Scientist: The target is the histone chaperone ASF1B, with this sequence: MAKVSVLNVAVLENPSPFHSPFRFEISFECSEALADDLEWKIIYVGSAESEEFDQILDSVLVGPVPAGRHMFVFQADAPNPSLIPETDAVGVTVVLITCTYHGQEFIRVGYYVNNEYLNPELRENPPMKPDFSQLQRNILASNPRVTRFHINWDNNMDRLEAIETQDPSLGCGLPLNCTPIKGLGLPGCIPGLLPENSMDCI

The starting binder is: GIEEIKINEDTYLYFDKDFVFPVYKDGKGRKRASIFQSKEEFKEKLTEEEKEKIIRALRKYLGKKNKELLEEILAVLQ

The two are predicted to dock like this:
């Protein structure tokens, strides 16, 4: 049984210049007080072709967490552009918000991010080397992709389940194998991971 | 909505009339975002040194521009 449910993620100051920080307002509900901190991360996917280009933009601890509804603002600096493959800099990629408890990731919220030049001449004739100073970053906030994972919330956690299911109450799952689409910057599904068939995030 | 005050390079306050959400580095250098069900809970989670830094920043940034909000937050912190 999940002790933490994400109620909403609001994308603040969007769209923005590429170099602007990411700023999210995260609302969640906790069904009972947690003994330890939640760890939230913002991850920029530099290329859908390889996880080696993922950049953890920031990590923040939240706690102690009493029962009830809670809200905080999570801000992270923009990714380092020198670590982004030039062929993936302009166009669509992904930003992820994850939360872990006792080192176990239980939720992953993904947004498509479109990086485009505002200047029409640059859009028509883009430079071979991306000019990040001219890029606008637009997070597609109305279309979050939410994945939930079963974790062990209790203190007796020496043996954690490695199997994730799409429907924890019934034990049924729908395997979803996704192949990254080159040029879109979307992270692929890992073979054997199951998407959530019930979405609680707003 | 939620307003922002930058206190220093490592510390921000996000707030509205009901809540204050500090983001700061703790005494061990770990970045933290605190959550509160009420402003009274916020007061209980901060050290006296942290409270004093926040009070100085609030007086500097809110001053006479939003005196009612300043006084409300100060009542929680003190």
């Amino acid at each position: 049984m999940a002790k933490v449910s994400v109620l909403n993620v609001a994308v603040l100051e969007n769209p923005s210049p590429f170099h602007s920080p990411f700023r999210f307002e995260i609302s969640f509900e906790c069904s009972e007080a947690l003994a330890d901190d939640l760890e939230w991360k913002i991850i920029y996917v530099g290329s859908a072709e390889s996880e080696e280009f993922d950049q953890i933009l920031d990590s923040v601890l939240v706690g102690p967490v009493p029962a009830g509804r809670h809200m905080f603002v999570f801000q992270a600096d923009a990714p380092n552009p020198s670590l982004i493959p030039e062929t993936d800099a302009v166009g669509v990629t992904v930003v992820l918000i994850t939360c872990t408890y006792h080192g176990q990731e239980f939720i992953r919220v993904g947004y498509y991010v479109n990086n485009e030049y505002l200047n029409p001449e640059l859009r028509e004739n883009p430079p071979m080397k991306p000019d990040f100073s001219q890029l606008q970053r637009n997070i597609l906030a109305s279309n979050p992709r939410v994945t939930r994972f079963h974790i062990n919330w209790d203190n007796n956690m020496d043996r954690l389940e490695a199997i994730e299911t799409q429907d924890p109450s019934l034990g049924c799952g729908l395997p979803l194998n996704c192949t990254p689409i080159k040029g879109l910057g979307l992270p692929g599904c890992i073979p054997g991971l199951l998407p959530e068939n019930s979405m609680d995030c707003i | 909505g939620i307003e922002e005050i930058k206190i220093n390079e490592d510390t921000y306050l996000y707030f509205d009339k009901d809540f204050v959400f500090p983001v700061y580095k703790d005494g061990k250098g770990r970045k933290r975002a605190s959550i509160f069900q009420s402003k009274e809970e916020f007061k209980e989670k901060l050290t006296e040194e942290e409270k004093e830094k926040i009070i100085r920043a609030l007086r500097k940034y809110l001053g006479k521009k939003n005196k009612e909000l300043l006084e409300e937050i100060l009542a929680v912190l003190q």

Colleague: All the structures and binding outcomes here are computational estimates, and none has been measured.

Scientist: Does changing the binder with F21L and K31M damage binding?

Colleague: It does; predicted binding suffers. The changes remove an aromatic ring from the binder's third strand and a positive charge from its fourth. Neither the start nor this mutant docks reliably, so contacts can't explain the loss.

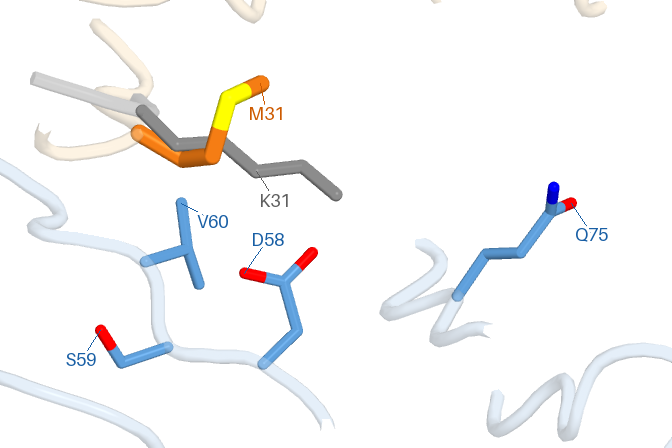
K31M near target D58, S59 and V60, with the old side chain gray, the new one orange and target residues blue. These views use one predicted model apiece and draw its polar contacts as dashes; only those that persist from model to model count as bonds in the text.

Scientist: Are Y12N and R32K favourable or unfavourable?

Colleague: Unfavourable, by prediction. The second strand trades a ring for a small amide, while the fourth keeps its charge on a different side chain. The binder's placement remains uncertain, and the start stays the best design so far.

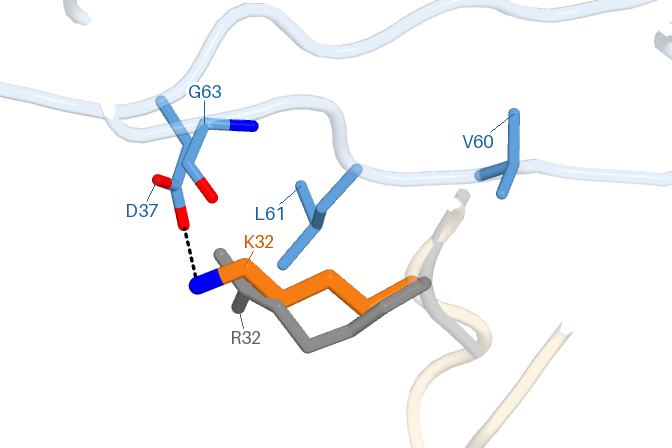
R32K near target D37, V60 and L61.

Scientist: With F21R and R30D, would the binder hold on more firmly?

Colleague: No, less firmly in the model. One change puts a charge in place of a third-strand ring, and the other reverses a fourth-strand charge. There is still no trustworthy interface to interpret.

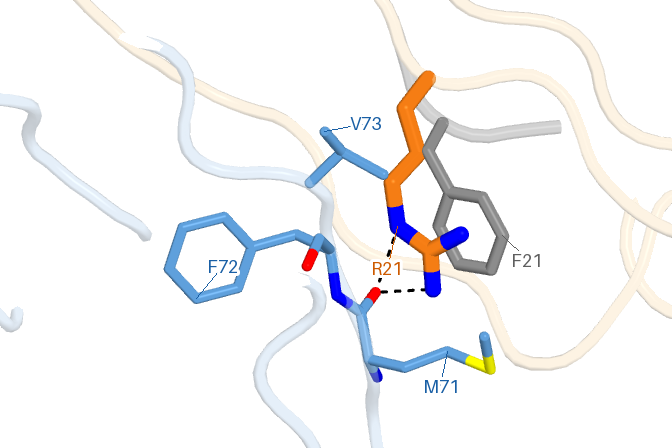
F21R near target M71, F72 and V73.

Scientist: Should I expect A33E and I35A to leave binding intact, or change it?

Colleague: Expect a change for the worse. The fourth strand gains an acid and the following loop loses hydrophobic bulk, with no convincing docking before or after.

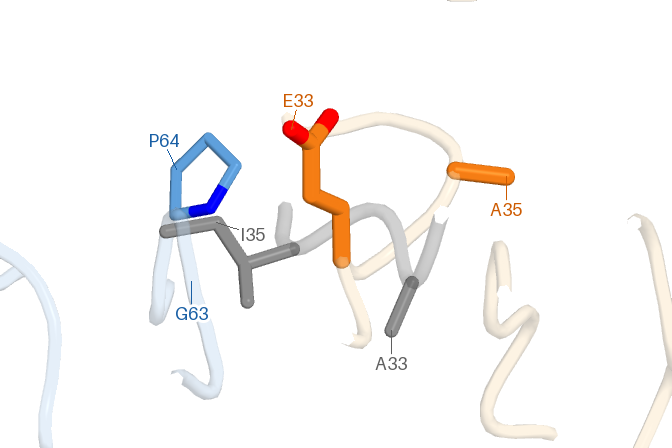
I35A and A33E near target G63 and P64, with the old binder laid onto the new pose.

Scientist: Suppose we introduce R32L and I35Y. What happens?

Colleague: Predicted binding weakens. Removing that strand's arginine and putting a bulky ring in the loop still leaves the binder without a definite position on the target.

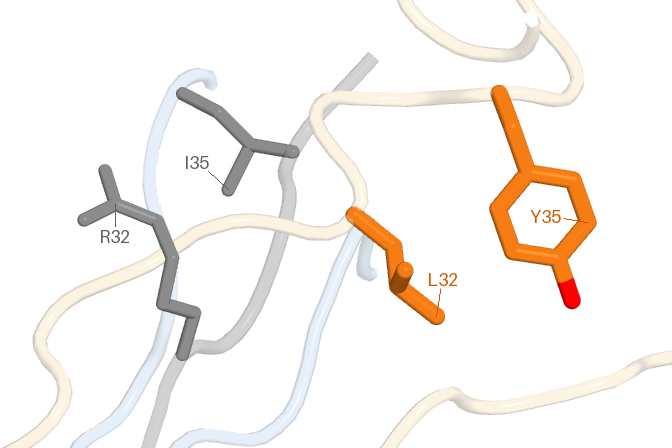
I35Y and R32L, with the old binder laid onto the new pose and no target residue close enough to draw.

Scientist: Do Y14R and Q37R make this a weaker binder?

Colleague: Yes, weaker as modelled. They add positive charges to the second strand and the loop after the fourth. The docking is too uncertain to say why that hurts.

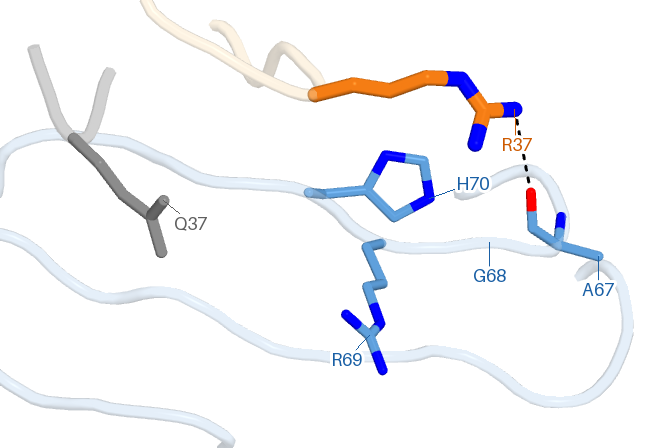
Q37R near target A67, R69 and H70, with the old binder laid onto the new pose.

Scientist: Do K31Y and Q37F damage binding?

Colleague: They do, according to the prediction. Aromatic rings replace polar side chains in the fourth strand and its loop, but no dependable binding mode emerges. The start remains the best design so far.

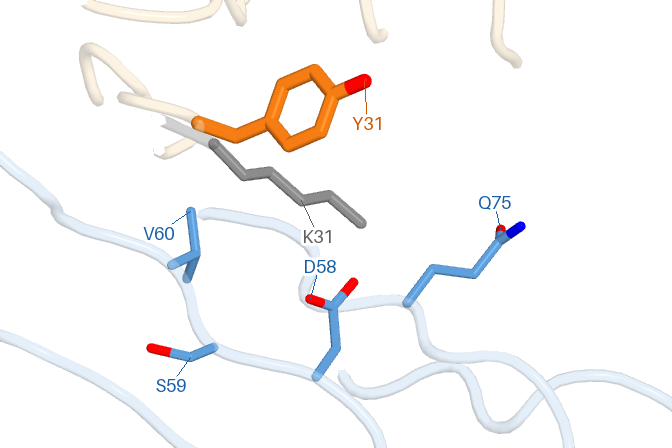
K31Y near target D58, V60 and Q75.

Scientist: Would you call P22I and I35L favourable or unfavourable?

Colleague: Strongly favourable in the prediction, and the binder now has a defined pose. Its loop residue L35 nestles against target F28, V62, H70 and F72, a largely hydrophobic patch that suits leucine. Binder I22 makes no lasting target contact, but replacing proline restores a backbone NH and may steady the third strand. Either change could be responsible, and both carry forward in the best design so far.

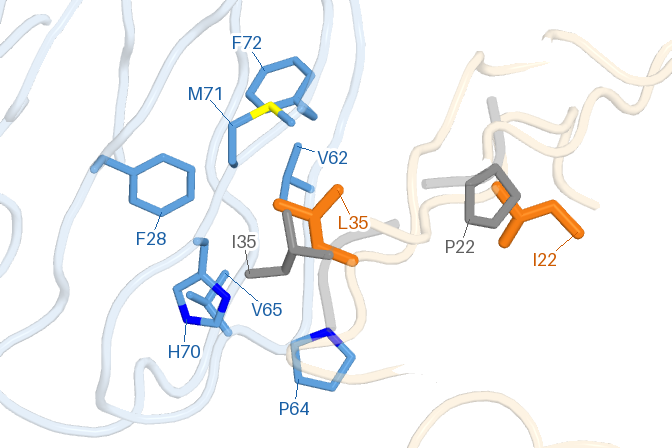
I35L and P22I with target F28, V62, H70 and F72.

Scientist: Would adding F21Y and L35A give a firmer hold?

Colleague: No, the computed hold is looser. Binder F21 lies against target F72 and V73; tyrosine instead touches F72 and H70 and hydrogen-bonds to H70. Alanine at binder position 35 loses the leucine's whole patch, and binder Q37 lets go of target R69 and H70. New contacts, including a salt bridge from binder E4 to target R23, apparently don't compensate, so we keep neither change.

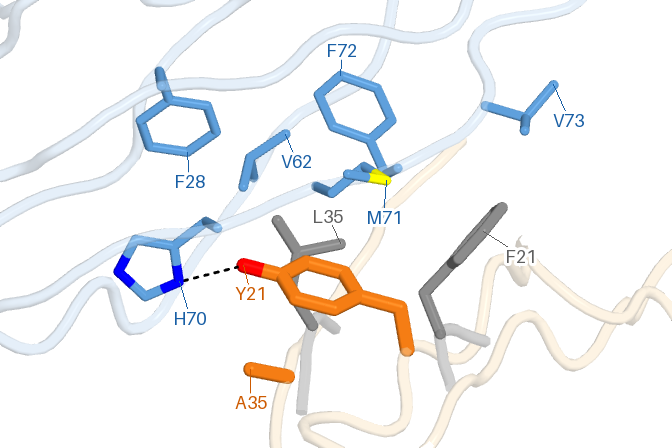
F21Y and L35A with target F28, V62, H70 and F72.

Scientist: Should I expect L35S and Q37D to leave binding intact?

Colleague: No, expect it to worsen. Small, polar serine gives up the leucine's hydrophobic contacts. Aspartate, shorter than glutamine and charged, loses the hydrogen bond to target R69's backbone and the contact with H70. Binder I2 and A33 pick up contacts elsewhere, but the loop's lost grip probably matters more.

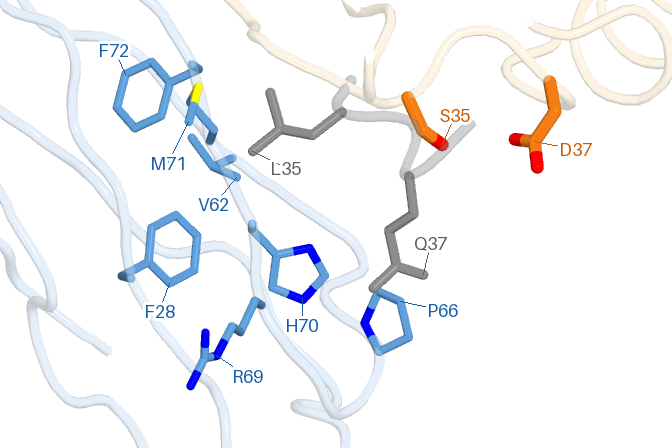
L35S and Q37D with target V62, R69, H70 and F72.

Scientist: What would happen with F21Y and A33L?

Colleague: Predicted binding improves. Binder A33 has only a backbone hydrogen bond to target L61. Leucine keeps it, adds another to G63, and rests its side chain on V62 and F72, plausibly reinforcing strand pairing with hydrophobic burial. Binder Y21 stays against target F72 and hydrogen-bonds to V73's backbone.

The pose shifts too: binder L35 leaves target F72 and reaches V65, while binder Q37 moves from target R69 and H70 to P66. Tyrosine also appears in the weaker L35A mutant, so its own contribution is unclear. Both changes join the best design so far.

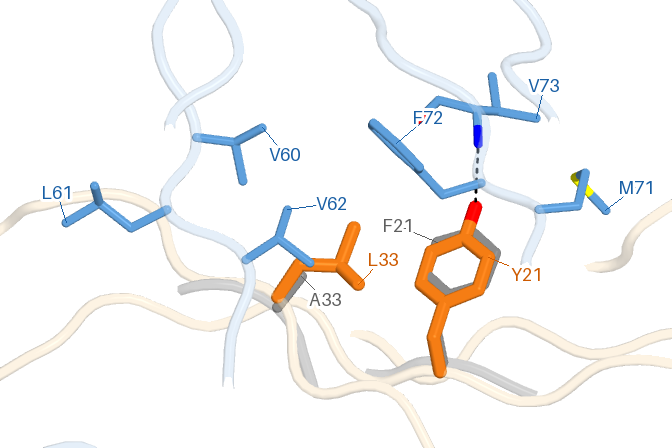
A33L and F21Y with target L61, V62, F72 and V73, the old binder laid onto the new pose.

Scientist: Do Y24R and R32Q weaken the binder?

Colleague: Yes, greatly in the prediction, and the docking becomes unreliable. Binder R32 forms a salt bridge with target D37 and lies along L61; neutral glutamine cannot supply that charge pairing. Binder Y24, in the third strand, has no stable target contact, though replacing it could disturb the fold.

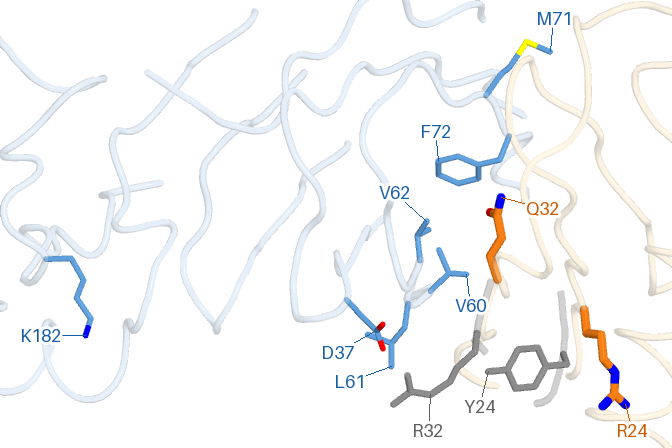
R32Q and Y24R with target D37, V60, L61 and F72.

Scientist: Do R32A and L46R damage binding?

Colleague: They do; modelled binding suffers badly, again with no dependable pose. Alanine has neither the charge for target D37 nor the reach to cover L61. Binder L46 is a loop residue with no regular target contact. Two such collapses suggest that binder R32 matters, although neither mutant isolates it.

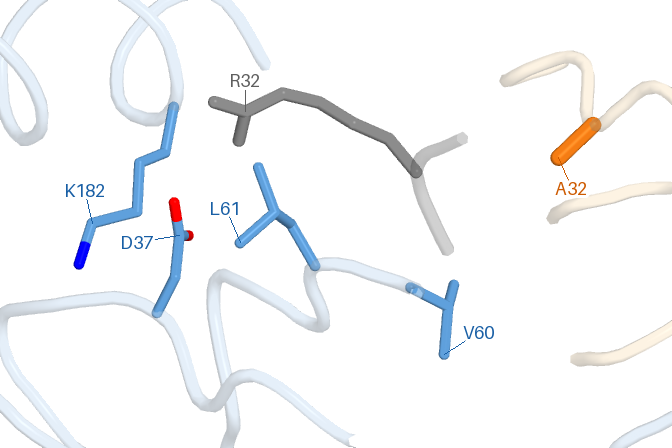
R32A with target D37, V60 and L61, the mutant laid onto the earlier design's pose.

Scientist: Are F19W and T47Q favourable or unfavourable?

Colleague: Very unfavourable, as computed. Binder F19 sits in a loop against target H70 and M71, and the larger tryptophan keeps both contacts while adding R69. Binder loop position 47 makes no sustained contact with either side chain. The contacts don't explain this drop, and we keep neither change.

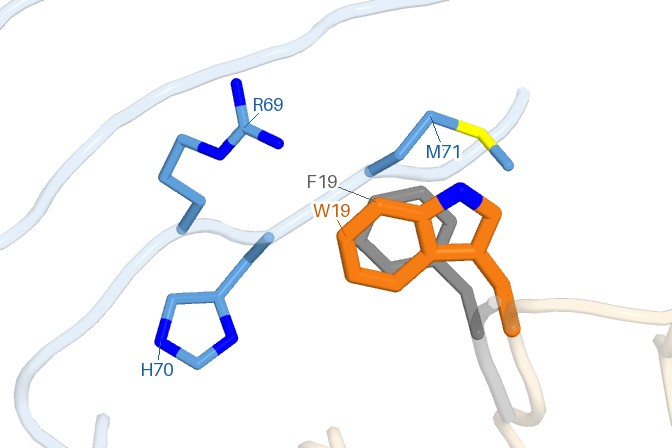
F19W with target R69, H70 and M71.

Scientist: Would E41D make the binder hold on more firmly?

Colleague: Yes, more firmly by prediction. It shortens an acidic side chain in the binder's first helix, and neither version has a consistent target contact. The pose shifts, with binder Y14 replacing I2 against target M71. The benefit is presumably indirect, and its cause is unclear. This mutant becomes the best design so far.

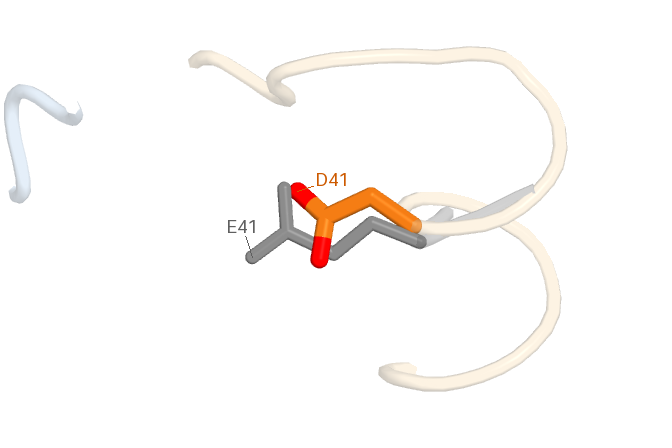
E41D, with no target residue close enough to draw.

Scientist: Should I expect L33A and L35S to leave binding intact, or change it?

Colleague: Expect a large change for the worse. Alanine at binder position 33 keeps both backbone hydrogen bonds, to target L61 and G63, but loses the packing against V62 and F72. Serine at 35 hydrogen-bonds to target H70 in place of leucine's contacts with V62, V65 and H70. Binder Q37 also leaves target P66. I infer that hydrogen bonds alone can't replace the hydrophobic cover over this patch.

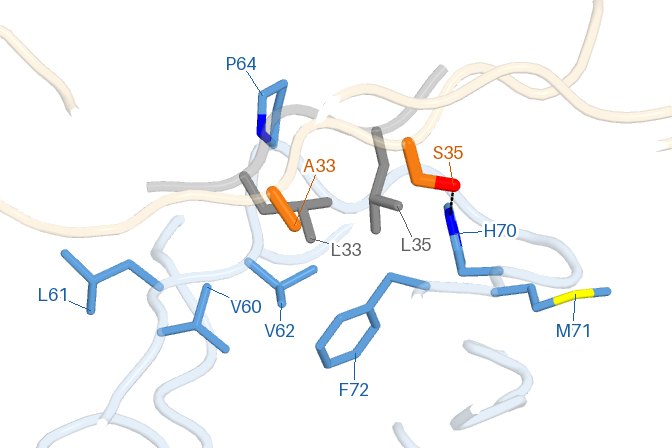
L33A and L35S with target L61, V62, H70 and F72.

Scientist: Suppose we introduce Y21N and R30N. What happens to binding?

Colleague: It is predicted to weaken sharply. Asparagine at binder position 21 still touches target F72 and bonds to V73's backbone, even adding a bond to M71's. Binder position 30 still touches target L61. Elsewhere, binder Y14, F19 and K31 lose contact with target M71, H70 and V60, respectively. The smaller side chains may support the interface less well, but their effects can't be separated.

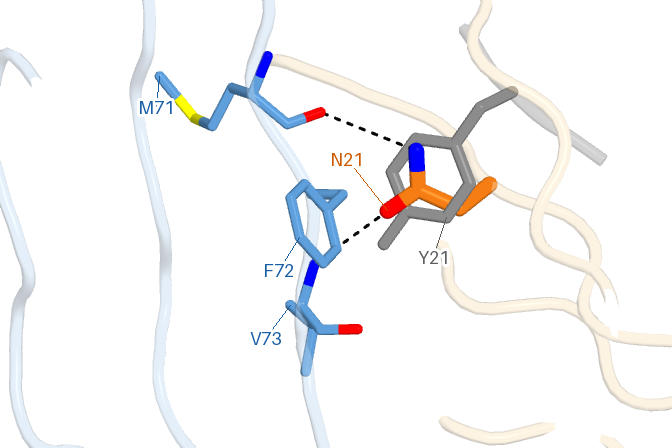
Y21N with target M71, F72 and V73.

Scientist: Does E4D make this a weaker binder?

Colleague: No, predicted binding is about the same. Binder E4, in the first strand, forms a salt bridge with target R23. The shorter aspartate loses it and the pose shifts, suggesting that this bridge is dispensable. The best design so far keeps E4.

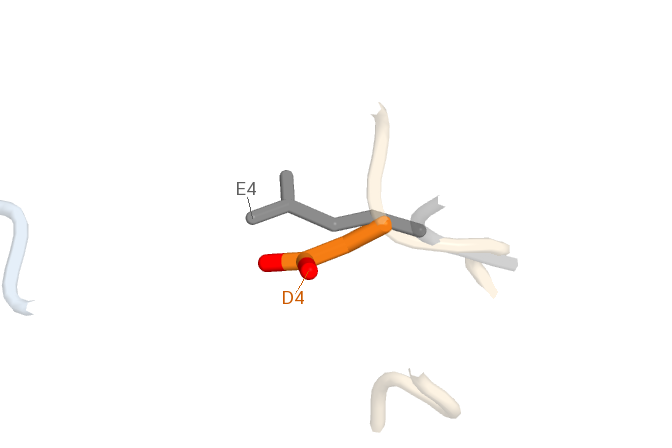
E4D, with the old binder laid onto the new pose and no target residue close enough to draw.

Scientist: Which design comes out best overall?

Colleague: The one carrying F21Y, P22I, A33L, I35L and E41D, with a confidently modelled interface and far better predicted binding than the start: GIEEIKINEDTYLYFDKDFVYIVYKDGKGRKRLSLFQSKEDFKEKLTEEEKEKIIRALRKYLGKKNKELLEEILAVLQ

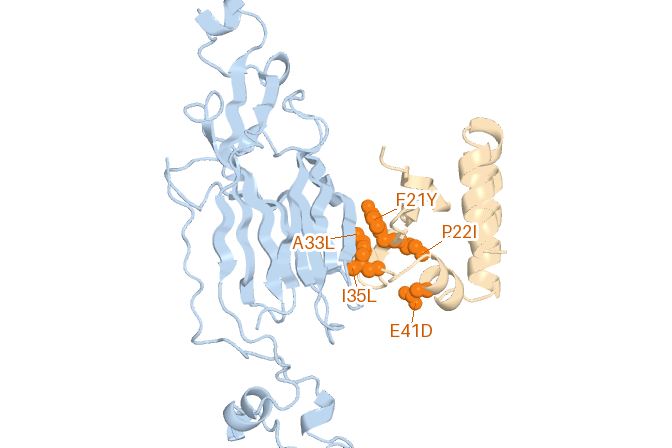
The final complex, with the target pale blue, the binder pale orange and side chains that differ from the start as orange spheres.

Scientist: So what does this target want from a binder?

Colleague: The predictions favour a strand that pairs with the target's edge, with backbone hydrogen bonds from binder K31 and L33 to target L61, and from L33 to G63. They favour leucines at binder positions 33 and 35, together covering target V62, V65, H70 and F72. Alongside, long positive side chains at binder positions 31 and 32 meet target D58 and D37 while lying against V60 and L61, and binder R30 also touches L61.

Along target H70 to V73, the favoured design places aromatic binder residues Y14, F19 and Y21, with Y21 also bonding to V73's backbone. Binder Q37 touches target P66 and bonds to A67's backbone. Binder I22 and D41 may help indirectly, while the salt bridge from binder E4 looks optional.

The predictions argue against shrinking the two leucines, removing the charge at binder position 32, or pairing small amides at 21 and 30, though this evidence comes from double changes. They also warn against assuming that a bigger ring or an extra hydrogen bond will help, since mutants with those additions can still fare much worse in the model.